# A minibinder against an HTH marR-type domain-containing protein

The target was an HTH marR-type domain-containing protein.

Target sequence: MPPTPRKMTETVTRADLEELSEFRYRLRRFLRRSEECLHAEGITPLQYMLMLHTRAFPDRDWATVGEIAERLQASSPGTVALITRCEAAGLVTRVPGAYDRRHSQVHLTPKGERCLMKVAVFHKSEVQSFGWAFRDKEE

Starting binder sequence: MTKKERTLEILLSQIDEVQDEKWQARVGPLEAAGEFGAAAEEAGNVRANMEIARTVVEWAHEEEARK

Co-folded model of the target and the binder:
Amino acid sequence: MPPTPRKMTETVTRADLEELSEFRYRLRRFLRRSEECLHAEGITPLQYMLMLHTRAFPDRDWATVGEIAERLQASSPGTVALITRCEAAGLVTRVPGAYDRRHSQVHLTPKGERCLMKVAVFHKSEVQSFGWAFRDKEE
Amino acid sequence: MTKKERTLEILLSQIDEVQDEKWQARVGPLEAAGEFGAAAEEAGNVRANMEIARTVVEWAHEEEARK
């Protein structure tokens, strides 16, 4: 009776284990590098995401407070607090809307633009780093 | 489902697992200490960090699918 736990080997192969291990290693390496990049720029991941959604908002290079809150999937008070912190750090400015203060516009400063671009360039280069996971194996 | 789609699903699942790990490591202790403001801020940063990772992984998948 060879009841070796073939059930375990039949559902998970050595190749599966190698892929899971490699995926996890590269993911954690990316996260460490991303955190290091953000730290070097003196910004948090959330500040980066605010700037990204603001600067890349469709058809504009700015966004309203409400639009940013929607993109972040965050509460309005939490979003306002984050924008205030970004202002204090010199990353963005708030411009009153022409017709409604609740539609205040958020624009990146030159400093915010530089910080966003440095981190975005790093993240774009990491896209190529993950490409190996999606390429067909040569076997 | 294609192999590339399965790979994406696995990577996104691993990102969820890492999010849980970082939550327990960075947010849980703050909540246990009663520092709820700091916990909320750290939770926001953990979520943003994982969203960055999801974006990069999804972008890589799209780039390779185009070839």

All structures and outcomes described here were predicted by computation, and none was tested in an experiment.

## Around target L31 and R24

The first mutant, N49->L, was flagged as a probably tighter binder than the starting design. In the binder's second helix, N49 had rested against target P45 without forming a hydrogen bond to the target. Leucine kept that contact and also reached target L31 and E35, while the salt bridge from binder K22 to E35 disappeared. A plausible reading is that a nonpolar side chain suited this spot better than an amide, which is costly to shield from water without a partner. The mutant became the incumbent, the best design so far and the parent of the next mutant.

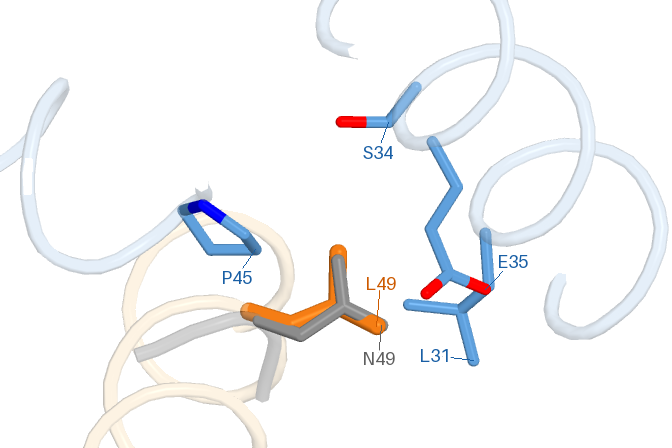
N49->L beside target L31, S34, E35 and P45, with the old side chain in gray, the new one in orange and the target's residues in blue. Dashes in these pictures mark polar contacts in a single prediction; the text counts only contacts that most of the models share.

The substitution F36->Y seemed, in the prediction, not to matter for binding. Neither ring made steady contact with the target from this part of the second helix, so the added hydroxyl had no evident partner there. Binder E51 lost its contact with target M49, to no apparent effect. The incumbent was kept.

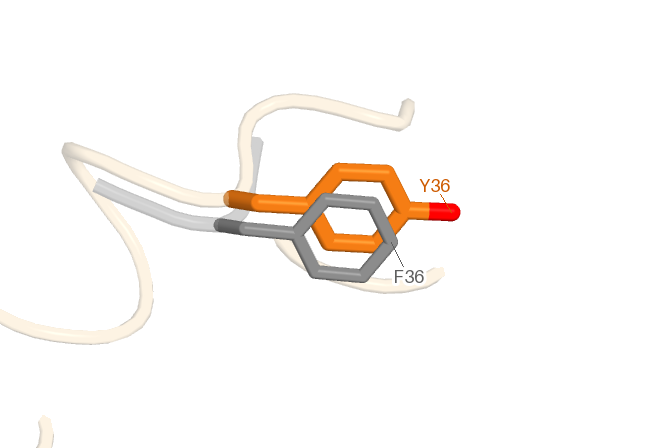
F36->Y, with no target residue near enough to be drawn.

With Q14->A, the incumbent was expected to be matched as a binder, and it stayed in place. Q14, in the first helix, had lain against target F23 and R24 and formed hydrogen bonds to R24, including its backbone. Alanine only grazed R24 and L27. Nearby contacts shifted: binder L11 gained target F130, V18 exchanged R24 for R28 and L31, and I52 lost F30. The new packing may have offset the losses, or the hydrogen bonds may have been worth little more than those glutamine makes with water.

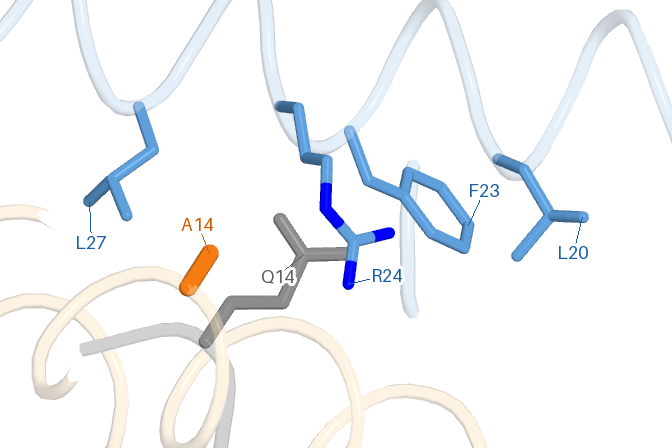
Q14->A with target L20, F23, R24 and L27.

The K22->Y mutant was predicted to bind more tightly than the incumbent. Having lost its salt bridge, K22 in the first helix only brushed target L31 and E35, whereas tyrosine packed against L31. An aromatic ring probably covered that leucine better than a flexible, charged chain had.

Other contacts moved as well, so the ring's own packing may not have been the whole cause. Binder I15 and V57 gained target F23 as T7 and I10 left it, Q14 gained L20, and K4 stopped packing against F134. The design carrying N49->L + K22->Y became the incumbent.

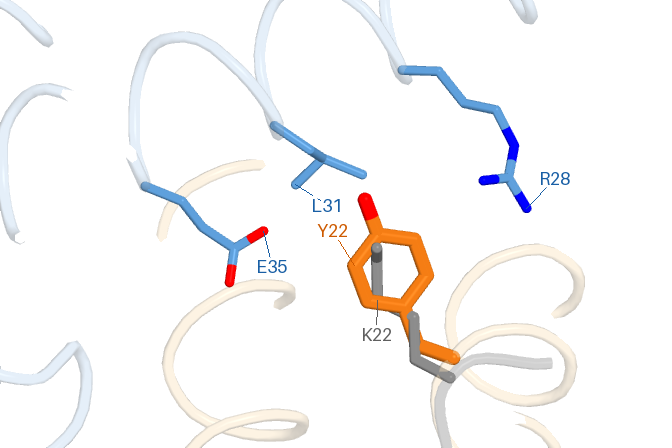
K22->Y with target R28, L31 and E35.

## The second helix, facing target F134 and P45

V57->W was flagged as probably loosening the complex and was not carried forward. Binder V57 had sat among three target phenylalanines, F23, F130 and F134, but tryptophan retained only F130. Binder I15 also lost F23, and K4 lost its hydrogen bond to the backbone of F134. Although aromatic rings often pair well, the indole was probably too large for this space and disturbed the packing of both helices.

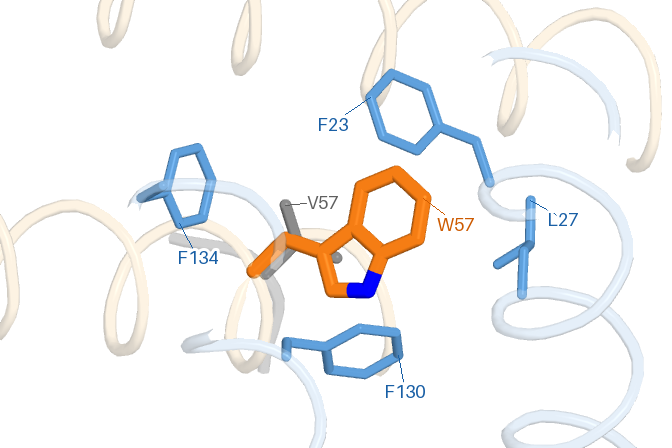
V57->W with target F23, L27, F130 and F134.

H61->F appeared to make no difference to predicted binding, and the incumbent remained. Late in the second helix, histidine had packed against target F134, and phenylalanine did the same. One ring seemed to serve as well as the other, with no reward for the extra hydrophobicity.

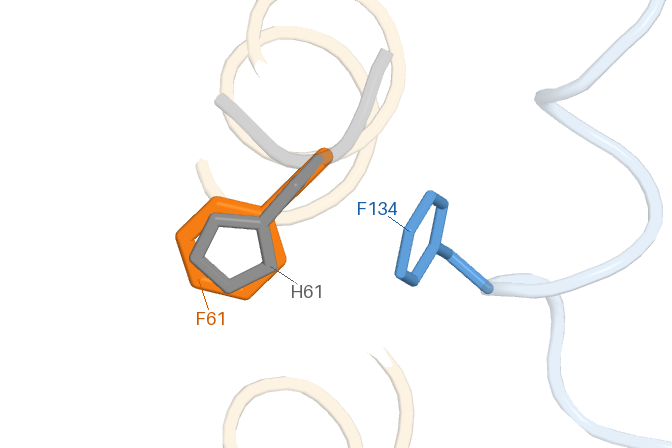
H61->F beside target F134.

After L49->W, the incumbent was expected to remain the better binder, so leucine stayed. Tryptophan kept the contacts with target E35 and P45 and reached L38, but gave up L31. In the first helix, K4 lost its backbone hydrogen bond to target F134, Q14 lost L20 and I15 lost F23. New packing of K4 against F134, and of T7 and I10 against F23, evidently did not compensate. The bulky ring may have changed how the binder sat on the target.

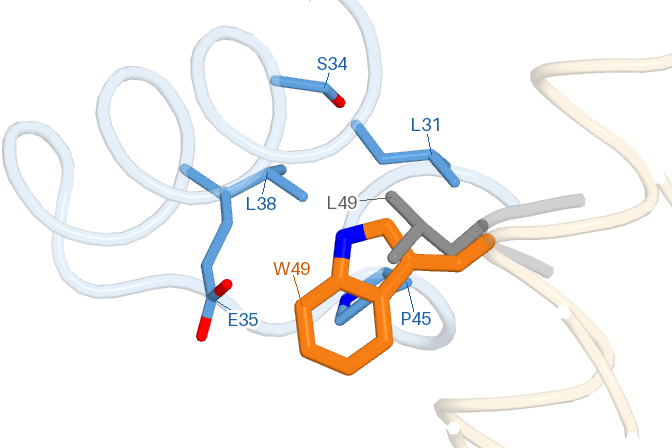
L49->W with target L31, S34, E35, L38 and P45.

The V56->Y mutant was computed to bind less tightly than the incumbent and was set aside. Binder V56 had been surrounded by target F30, H123, E126, V127 and F130. Tyrosine, despite its size, lost E126 and F130. In the other helix, Q14 left target L20, and K4 lost both its hydrogen bond to F134 and its salt bridge with D136, although K4, T7 and I10 gained some packing. The likely explanation was a hollow that fitted a short, branched side chain and could not take a long, rigid ring.

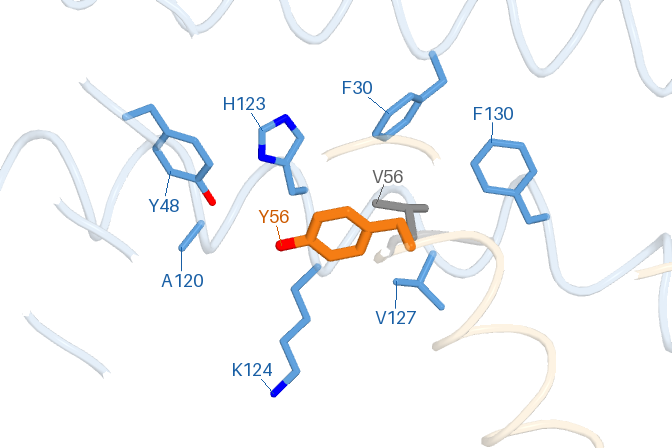
V56->Y with target F30, Y48, A120, H123, K124, V127 and F130.

A60->Y was flagged as a probably weaker binder, leaving the incumbent unchanged. The methyl group of binder A60 had packed against target F130 and F134. Tyrosine kept F134 and touched V127 and G131, but lost F130. The hydrogen bonds from binder K4 to target F134 and from binder N45 to target T44 also disappeared, as did the contact of I15 with F23. Alanine probably let the second helix approach closely here, and a ring may have propped it away.

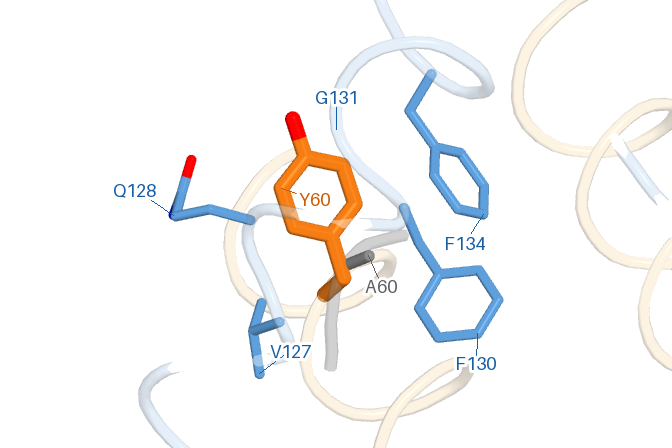
A60->Y with target V127, Q128, F130, G131 and F134.

The substitution H61->Y seemed neutral for modelled binding and was not adopted. Like histidine and phenylalanine before it, tyrosine packed against target F134, and its hydroxyl found no new partner on the target. The position thus accepted rings of differing polarity, though only rings were tried.

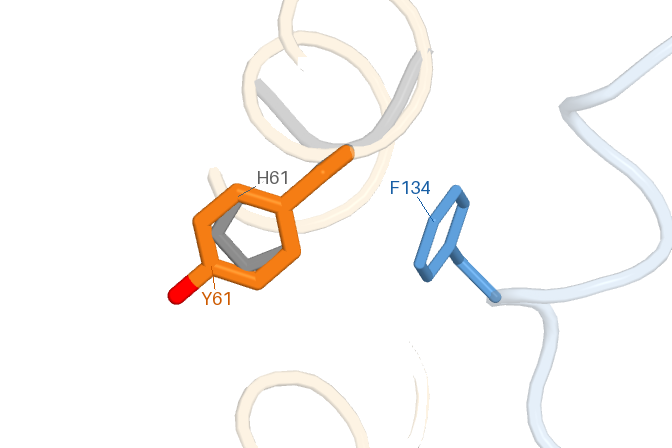
H61->Y beside target F134.

## Target R85 and the patch around F23

With E41->L, the incumbent was expected to be equalled, and it was retained. E41, in the binder's second helix, had formed a salt bridge with target R85, while leucine made only glancing contact with R85 and L46. The ion pair apparently added little. This is common at the edge of an interface, where water competes for both charges.

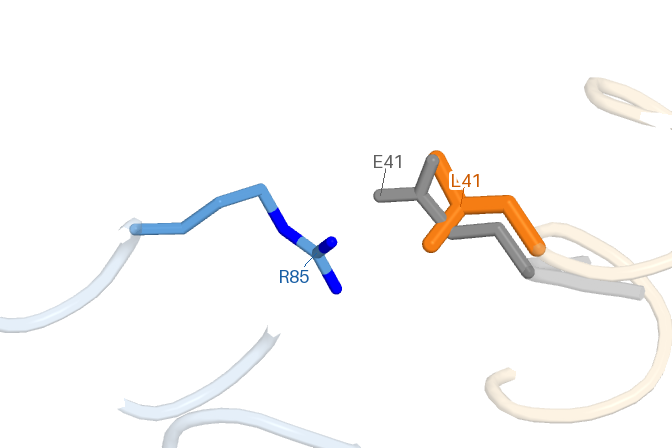
E41->L beside target R85.

The V57->L mutant was predicted to bind about as tightly as the incumbent, which kept its valine. Leucine preserved the contacts with target F23, F130 and F134. Elsewhere, binder K4 gained packing against F134 and A48 lost target M49. Set beside the tryptophan mutant, this suggested that the site had room for a slightly larger aliphatic group, but gained nothing from it.

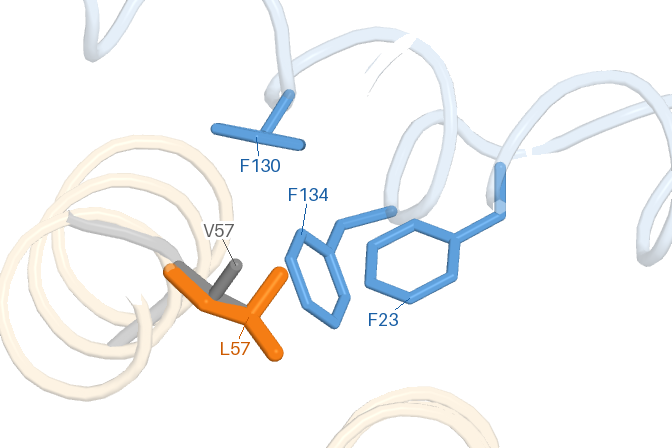
V57->L with target F23, F130 and F134.

I15->S was flagged as probably binding more loosely than the incumbent and was dropped. From the first helix, I15 had packed against target F23 and L27. Serine lost F23 and scarcely reached L27, and binder V57 lost F134, although K4 gained packing there. A small hydroxyl-bearing side chain probably left this nonpolar surface poorly covered. The contrast with Q14->A was instructive: shortening the polar neighbour had been tolerated, whereas replacing this hydrophobic residue with a short polar one was not.

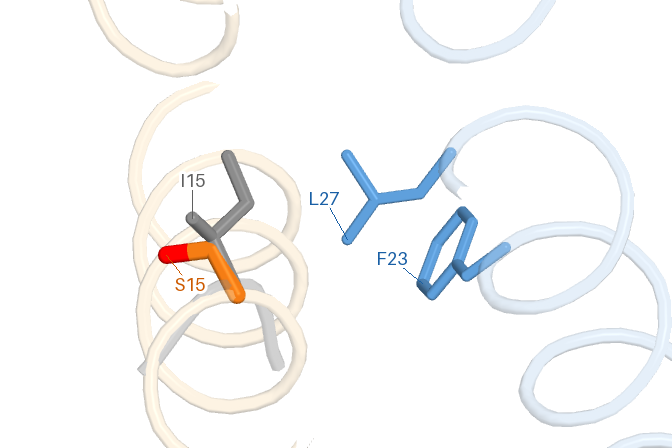
I15->S with target F23 and L27.

## Between target F30 and P45

I52->F seemed to leave predicted binding unchanged, and the incumbent stood. Binder I52, in the second helix, had packed against target F30, Y48 and H123. Phenylalanine kept these and added target P45 and M49. However, binder N45 lost its hydrogen bond to target T44, A48 lost L46 and L49 lost L31. The broader reach of the ring brought no net benefit.

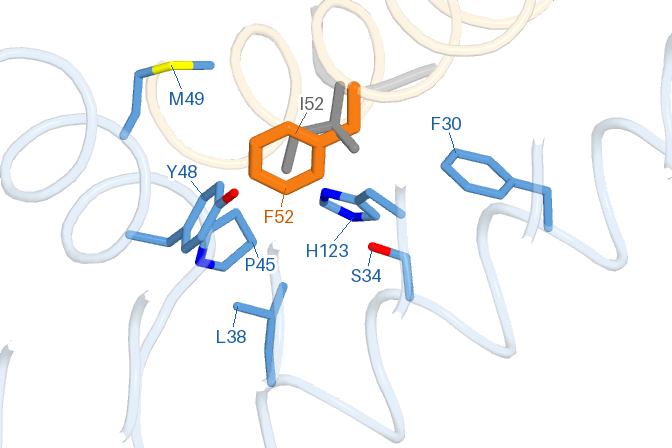
I52->F with target F30, S34, L38, P45, Y48, M49 and H123.

With I52->S, the incumbent was again expected to be matched, and isoleucine was kept. Serine touched only target H123, and binder N45, A48 and L49 lost the same contacts as in the phenylalanine mutant. The contacts did not explain why so much packing could go without a penalty. Since a larger and a smaller residue fared alike, position 52 appeared less demanding than its many neighbours suggested.

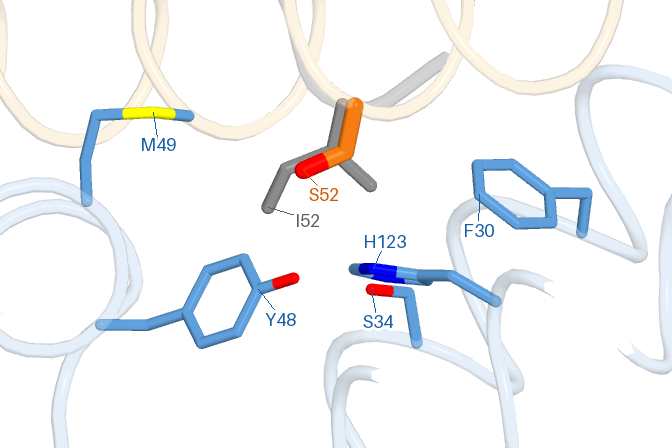
I52->S with target F30, S34, Y48, M49 and H123.

The L49->A mutant was computed to bind about as tightly as the incumbent and did not replace it. Alanine kept only target P45, giving up L31 and E35. The earlier gain from N49->L may therefore have owed more to removing asparagine than to leucine's added contacts. Alternatively, binder Y22, which now covered L31, may have made those contacts dispensable. Alanine was not tried without Y22, so the two readings could not be separated.

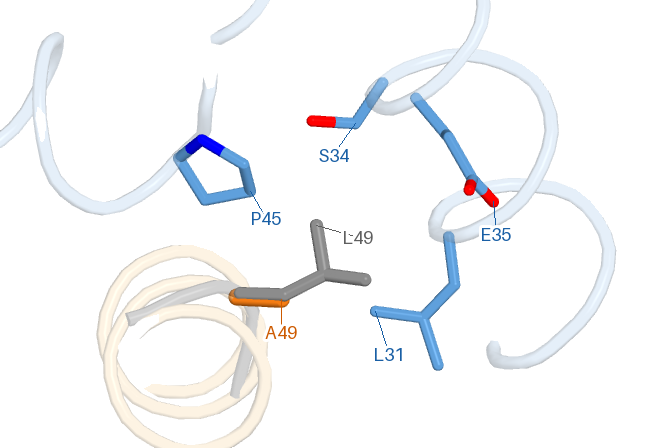
L49->A with target L31, S34, E35 and P45.

## The interface as a whole

The best design overall carried N49->L + K22->Y. It was predicted to bind far better than the starting design, and its interface was modelled with confidence.

Final binder sequence: MTKKERTLEILLSQIDEVQDEYWQARVGPLEAAGEFGAAAEEAGNVRALMEIARTVVEWAHEEEARK

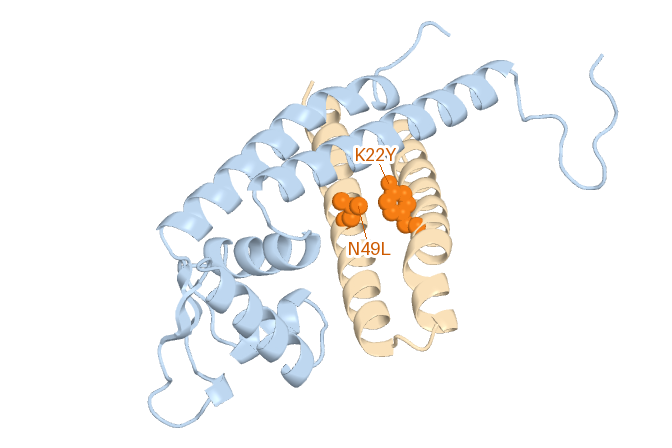
The final complex, with the target in pale blue, the binder in pale orange and the side chains that differ from the start as orange spheres.

The predictions favored close, nonpolar packing against target F23, L27, F30, F130 and F134. On the binder, this meant a substantial hydrophobic residue such as isoleucine at 15, valine at 56, valine or leucine at 57, and a residue as small as alanine at 60. Near target L31 and P45, they favored tyrosine at 22 and a modest nonpolar residue at 49, where leucine and alanine both served once Y22 was present.

Binder positions 14, 36, 41, 52 and 61 tolerated the substitutions tried without improving. The salt bridges to target R24, R28, E35, R135 and D136 remained in the final model, but their individual worth was not established. The changes to avoid, by these predictions, were serine at 15, tryptophan at 49 or 57, and tyrosine at 56 or 60. The modelled target favored cover for L31, and side chains no bulkier than the space allowed along the second helix.